Substitutions in a minibinder against a bacterial AAA lid domain

The target was a bacterial ChlI/MoxR AAA lid domain-containing protein, possibly a single domain of it: MQKRIEESKKCLSRVQCKDEMYEMAAKISIALEVDGHRADISLIKTAMTMAAYENREEVVKEDIVRAAILVFPHRMRRTAFEESVLDEEGIVEIINRM

The starting design was a 79-residue minibinder: HHMSREEIRERFREFIAELRGILRDLLRGDPSLEEMRETFRELREMARERAREYGIDPDVMQLAVFLVVIKVIAEMASQ

Folding the sequences together gives this model.
């Protein structure tokens, strides 16, 4: 575990992110409704960390997707079930079947 | 009159399919950032109206819009 973390830090400096992934991050940052300052940069940094943790040297689109989900504010994860038919798992299931 | 749980789920599926169609049409057109911003704003407004109509928590519907946007952008990314 410790050795893998140390190797991930070294790998991070070698992680590449192609223009297509920067473009994808920019589009997603608009959907997040943040003030636009550094939202796409935060997505890229998180995605690069995910790639490095898996010993990959290139960001792929799945890294950007996972990063975006982590950044999204999760207010609804508090008391969502009292009168709601749909919970978070149900929503993800429906959308993934698309 | 109140919709059943199953009716609400069916309306939600229809809404998700509608969002997907709008987003795929938008992204095929190589939109500017401003065009994307305007369309996303319109989708969030639609989600607020549908939340009221279906009796669904507005925050749940906003999450749904966000997830569909991410999914469609990822699907249409070059790779």
């Amino acid at each position: 575990m410790q050795k893998r973390i140390e190797e991930s830090k070294k790998c991070l400096s070698r992680v590449q992110c192609k223009d297509e992934m920067y473009e994808m991050a920019a589009k997603i940052s608009i959907a997040l409704e943040v003030d636009g300052h550094r939202a796409d940069i935060s997505l890229i940094k998180t995605a690069m960390t995910m790639a490095a943790y898996e010993n990959r040297e290139e960001v792929v689109k799945e890294d950007i997707v996972r990063a975006a989900i982590l950044v999204f504010p999760h207010r609804m994860r508090r008391t969502a079930f009292e009168e709601s038919v749909l919970d978070e798992e149900g929503i993800v299931e429906i959308i993934n079947r698309m | 009159h109140h919709m059943s749980r199953e009716e609400i789920r069916e309306r939600f599926r229809e809404f998700i399919a509608e969002l997907r169609g709008i987003l795929r049409d938008l992204l095929r057109g190589d939109p500017s950032l401003e065009e994307m911003r305007e369309t996303f704003r319109e989708l969030r407004e639609m989600a607020r109206e549908r939340a009221r109509e279906y009796g669904i928590d507005p925050d749940v519907m906003q999450l749904a819009v966000f997830l569909v946007v991410i999914k469609v952008i990822a699907e249409m990314a070059s790779q």

The modelled site was largely helical and hydrophobic. Binder helix 1 lay against target Val85, Leu86, Ile91, Ile94, Ile95 and Met98, and helix 2 against target Lys27, Ile30, Ala31 and Glu33. Helix 3 spanned the site, meeting target Ile28, Leu32, Ala68, Phe72 and Ile95, among others. All structures and binding outcomes here came from computation, not measurement.

Trial 1. The binder received arginine in place of Gln62, which had no steady target contact, and glycine in place of Ala64, which grazed target Ile91 and Ile95. Predicted affinity turned out higher, and this became the working design. Arg62 only brushed target Phe72, and Gly64 kept alanine's marginal contacts, so the contacts did not explain the gain.

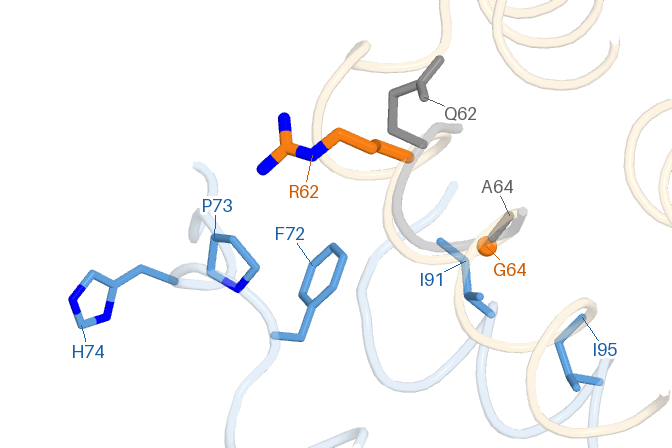
Arg62 and Gly64 near target Phe72, Ile91 and Ile95, with old side chains gray, new ones orange and target residues blue. The close-ups each come from a single predicted structure, whose polar contacts are dashed; the discussion ignores those that don't recur across predictions.

Trial 2. Asparagine went in place of Arg37, which lightly touched target Ile30, and methionine in place of Ile70, which rested on target Ile28, Ala68 and Ile69. The design ended up a much weaker predicted binder and was dropped. No reliable pose emerged. Methionine may have fitted the hydrophobic patch less well than branched isoleucine, but the substitutions were not separated.

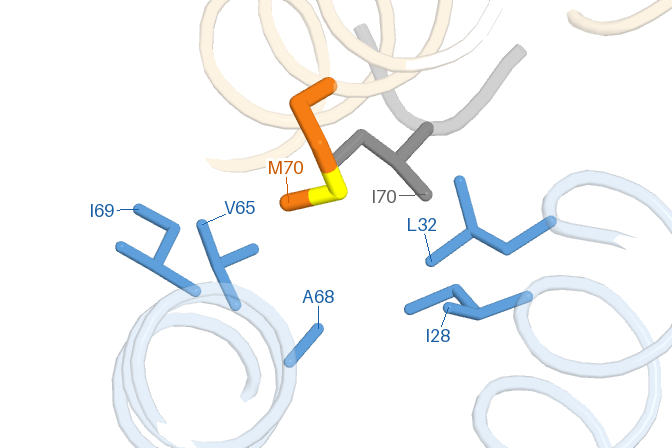
Methionine in place of Ile70, with target Ile28, Ala68 and Ile69.

Trial 3. Threonine was put in place of Phe66, whose ring lay against target Leu32, Ala68 and Phe72. The outcome was a loss of predicted binding, and the working design stood. Thr66 touched target Leu32 and Met76 but no longer Ala68 or Phe72. In this setting, new hydrogen bonds from binder Lys71 to the target backbone apparently could not offset the reduced hydrophobic cover.

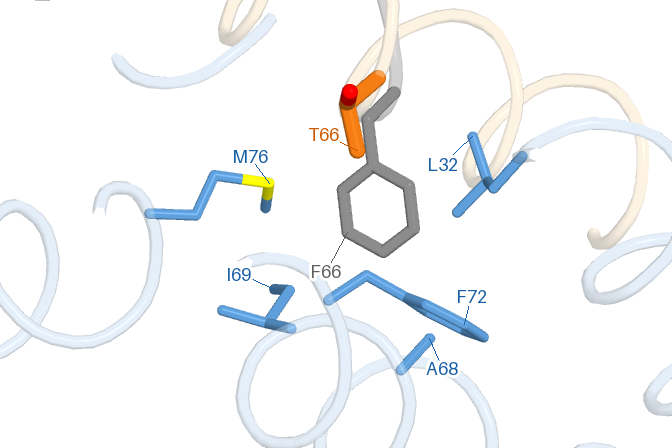
Threonine in place of Phe66, with target Leu32, Ala68, Phe72 and Met76.

Trial 4. This variant had isoleucine in place of Leu63, which contacted target Phe72 and Glu88, and arginine in place of Phe66, on target Leu32, Ala68 and Phe72. Its computed affinity decreased sharply, and it was discarded. Ile63 met target His74 and Met76, while Arg66 hydrogen-bonded to the backbone of target Leu32. Both let go of Phe72, and placing a charge on this nonpolar surface probably added to the cost.

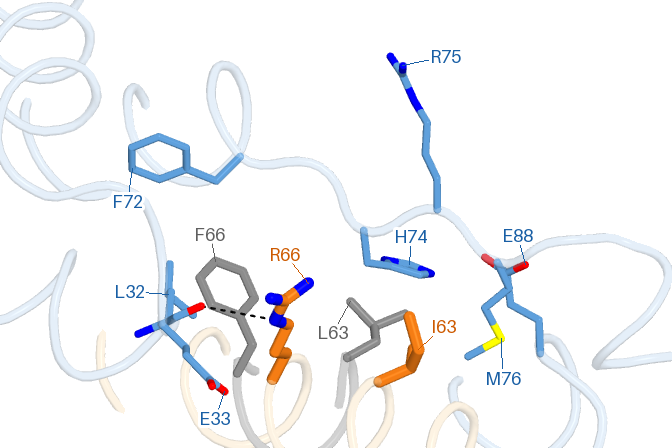
Ile63 and Arg66 with target Leu32, Phe72, His74 and Met76.

Trial 5. Arginine was tried in place of Val60, which sat on target Leu86 and Ile91, with leucine in place of Lys71, which lay along target Ile95 and Met98. Predicted affinity came out lower, and neither was kept. The positions roughly traded partners: Arg60 touched target Met98 and hydrogen-bonded to its backbone, while Leu71 took over Leu86 and Ile91. Binder Ile16 also lost target Ile95, so the rearrangement may have loosened the packing.

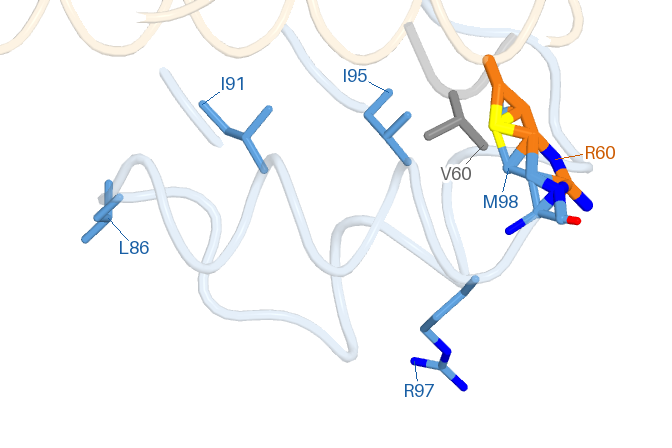
Arginine in place of Val60, with target Leu86, Ile91 and Met98.

Trial 6. Glutamine was introduced in place of Arg44, which formed a salt bridge with target Glu33. The change made for a stronger predicted binder and was carried forward. Gln44 only skimmed target Val34 and Asp35, but binder Arg37 took over the bridge to Glu33, Arg62 paired with Asp35, and Phe40 reached Val34. Removing one of several neighboring positive charges probably let the others pair better with this acidic edge.

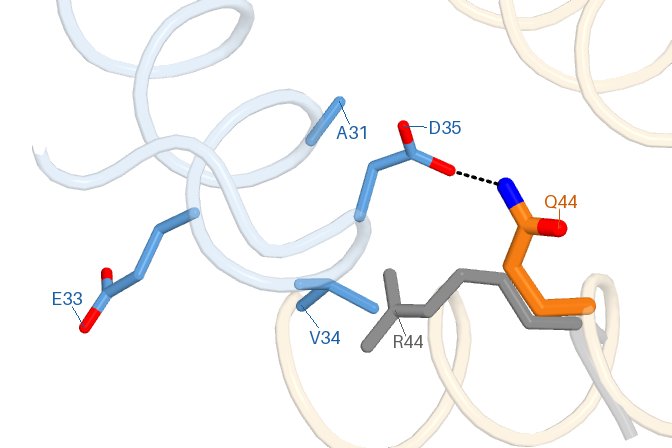
Glutamine in place of Arg44, with target Glu33, Val34 and Asp35.

Trial 7. Valine went in place of Ile8, which touched target Val85, and threonine in place of Phe66, now contacting target Ile28, Ala31, Leu32, Ala68 and Phe72. The result was no real change in predicted binding, and the working design was retained. Val8 kept Val85, while Thr66 held Phe72 and hydrogen-bonded to target Asp35. That bond, absent in trial 3, may have compensated for the ring, although the surrounding sequence also differed.

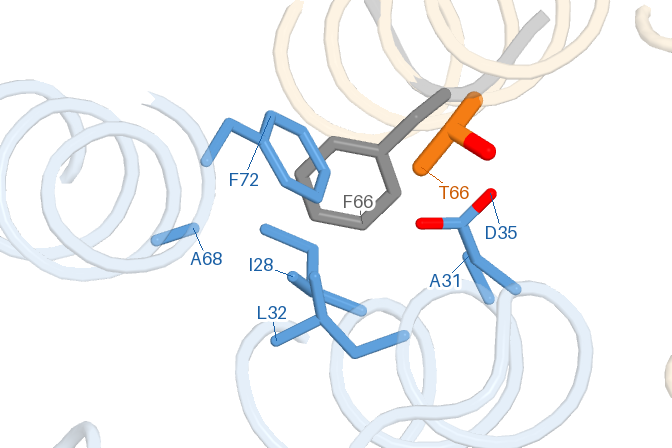
Threonine in place of Phe66, with target Leu32, Asp35, Ala68 and Phe72.

Trial 8. The sole substitution was arginine in place of Ile70, on target Ile28, Ala68 and Ile69. Modelled affinity fell steeply, and the variant was rejected. As in trial 2, it could not be positioned with confidence. The patch seemed to need a compact hydrocarbon side chain, and burying a long, charged one would be especially costly.

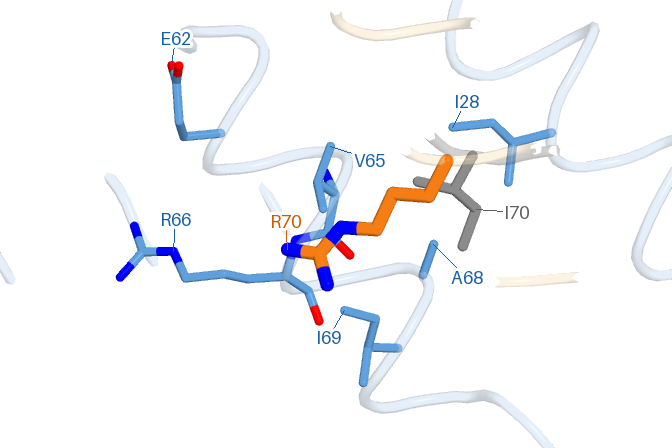
Arginine in place of Ile70, laid onto the earlier design's pose beside target Ile28, Ala68 and Ile69.

Trial 9. Leucine was placed at Phe12, which contacted target Leu86, Ile91 and Ile94, and asparagine at Val60, which touched target Ile91. Affinity was predicted to be higher, and this became the working design. The pose shifted: Leu12 settled on target Val92 and Ile95, and Asn60 touched Ile95 and hydrogen-bonded to the backbone of target Arg97. Helix 1 left target Val85, and binder Arg13 gained a salt bridge to Glu89. The new alignment probably helped, though neither substitution could be credited alone.

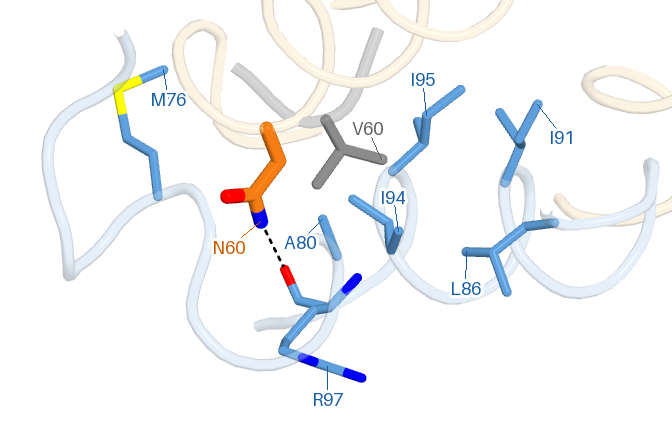
Asparagine in place of Val60, with target Ile91, Ile95 and Arg97.

Trial 10. Threonine went in place of Ile73, which lay on target Met24, Lys27 and Ile28, and methionine in place of Ala77, which touched target Met24 and hydrogen-bonded through its backbone to target Lys61. The pair gave a weaker predicted binder and was set aside. Thr73 lost Ile28, and Met77 reached target Glu20 but gave up the Lys61 bond. Either loss could have loosened this end of the binder.

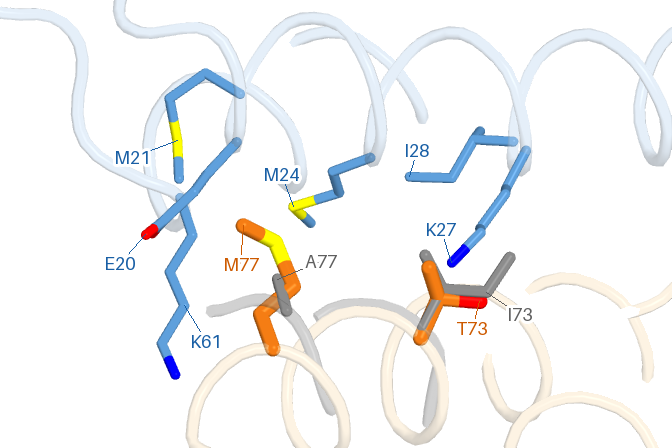
Thr73 and Met77 with target Glu20, Met24, Ile28 and Lys61.

Trial 11. The binder received phenylalanine in place of Met61, which touched target Ile95, and glycine in place of Ala77, next to target Met24 and Lys61. The outcome was a loss of computed binding, leaving the working design unchanged. Phe61 simply kept Ile95, whereas Gly77 hardly touched target Glu20 and Met24. The Lys61 bond disappeared, as it had with methionine, suggesting that alanine best held the local backbone in position.

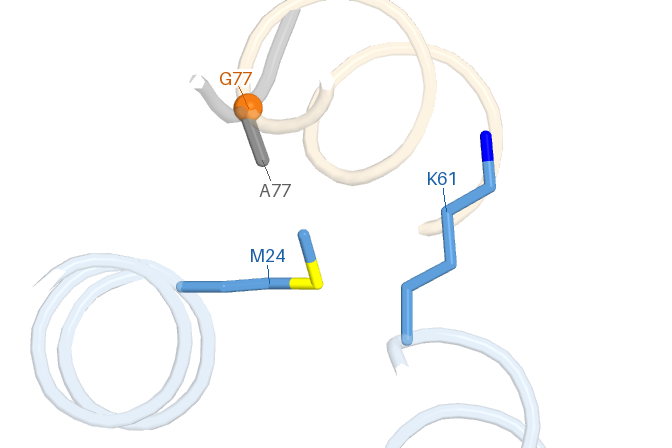
Glycine in place of Ala77, with target Met24 and Lys61.

Trial 12. Glutamate was put in place of Arg5, which leaned on target Met98, and arginine in place of Ala17, which had no stable target contact. Predicted affinity increased, and both were adopted. Glu5 hydrogen-bonded to target Asn96, and Arg17 formed a salt bridge with target Glu88. Together they plausibly secured helix 1 at both ends of its contact strip, with polar partners suited to this exposed surface.

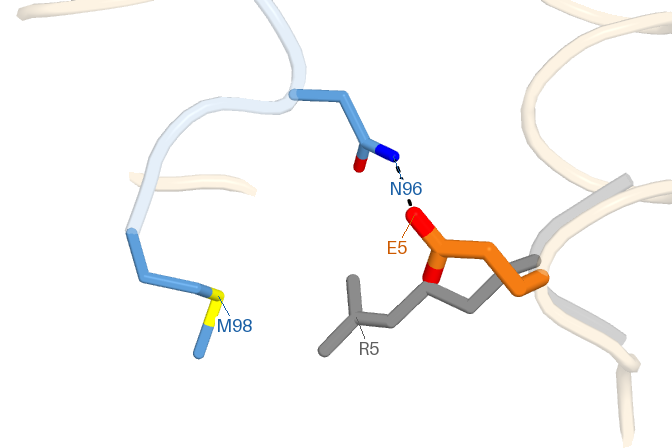
Glutamate in place of Arg5, with target Asn96 and Met98.

Trial 13. Leucine went in place of Arg37, which touched target Ile30 and paired with Glu33, and threonine in place of Leu63, which nestled among target Phe72, His74, Met76 and Ile94. Predicted affinity turned out far lower, and the variant was dropped. Leu37 kept Ile30 but could not form the salt bridge, and Thr63 retained only Phe72. Both the lost charge pair and the underfilled pocket were likely contributors.

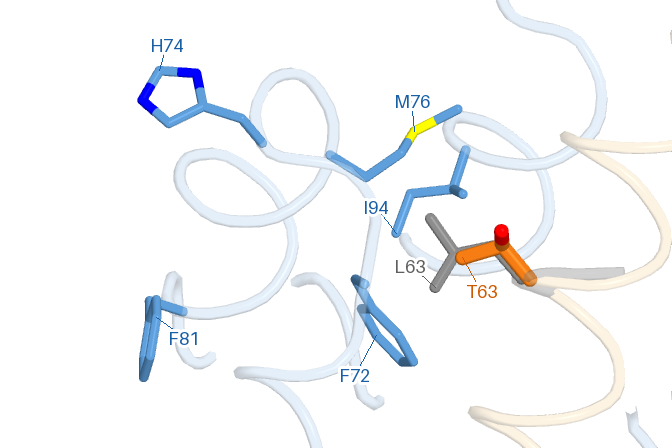
Threonine in place of Leu63, with target Phe72, His74, Met76 and Ile94.

Trial 14. This variant carried isoleucine in place of Arg13, which touched target Glu88 and bridged to Glu89, and tyrosine in place of Phe40, which covered target Ile30, Ala31 and Val34. It ended up a much weaker modelled binder and was not kept. Ile13 only grazed target Glu88 and Val92. Tyr40 preserved the ring's contacts and added a hydrogen bond to the backbone of target Lys27. The lost salt bridge was a likely cause, though the hydroxyl may also have disturbed the fit.

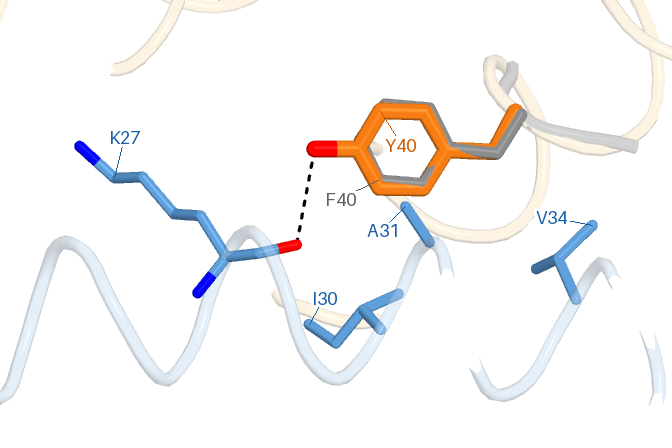
Tyrosine in place of Phe40, with target Lys27, Ile30, Ala31 and Val34.

Trial 15. Methionine was tested in place of Ala74, whose backbone hydrogen-bonded to target Lys61. The result was a large loss of predicted binding, and alanine stayed. Met74 touched target Met24, Lys61 and Val65, but the backbone bonds from binder positions 74 and 77 vanished, and binder Ile70 left target Ala68 and Ile69. The bulkier side chain probably wedged the end of helix 3 out of position.

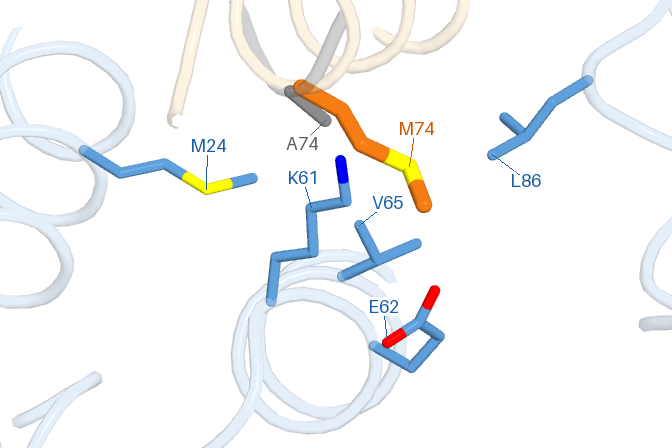
Methionine in place of Ala74, with target Met24, Lys61 and Val65.

Trial 16. Histidine was introduced in place of Arg9, which rested on target Val92 and formed a salt bridge with Glu93. Computed affinity decreased, and arginine was retained. His9 kept Val92 and hydrogen-bonded to target Asn96, but lost Glu93. Shorter and mostly uncharged, histidine was probably a poorer match for this acidic helix.

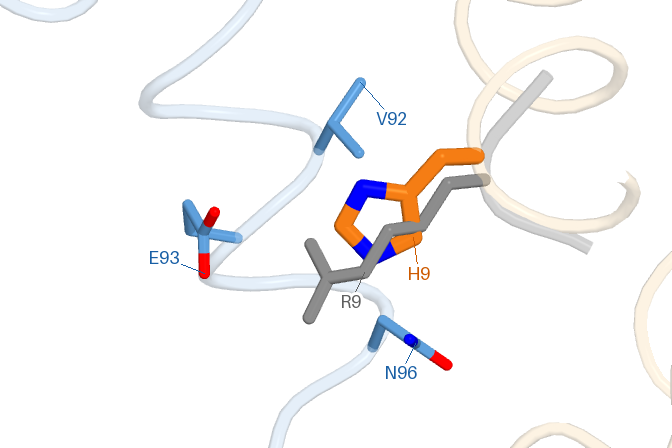
Histidine in place of Arg9, with target Val92, Glu93 and Asn96.

The best design came from trial 12 and combined Glu5, Leu12, Arg17, Gln44, Asn60, Arg62 and Gly64. Its interface was confidently modelled, and its predicted binding was far stronger than the starting design's.

Its sequence was: HHMSEEEIRERLREFIRELRGILRDLLRGDPSLEEMRETFRELQEMARERAREYGIDPDNMRLGVFLVVIKVIAEMASQ

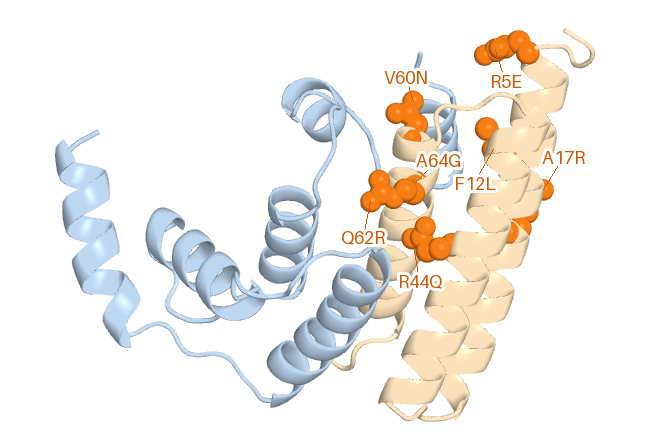
The whole final complex, with the target pale blue, the binder pale orange and side chains that differ from the start as orange spheres.

Overall, the predictions favored a hydrophobic center on binder helix 3: Ile70 against target Ile28, Ala68 and Ile69, Leu63 beside target Phe72, and Ile73 over target Met24 and Ile28. Phenylalanine suited position 66, although threonine was tolerated in a variant where it reached target Asp35. Binder Phe40 covered target Ile30, Ala31 and Val34, and Leu12 and Asn60 met target Ile95. Alanines at binder positions 74 and 77 preserved the backbone bonds to target Lys61.

Around this center, the predictions favored arginines facing the target's acids: binder Arg9 with Glu93, Arg13 with Glu89, Arg17 with Glu88, Arg37 with Glu33 and Arg62 with Asp35. They disfavored variants that broke these pairs without replacement, put charge into the hydrophobic center or added bulk at position 74. More positive charge was not always preferred, since glutamine outperformed arginine at position 44. Because many substitutions were tested in pairs, the evidence was most direct for Arg9, Gln44, Ile70 and Ala74.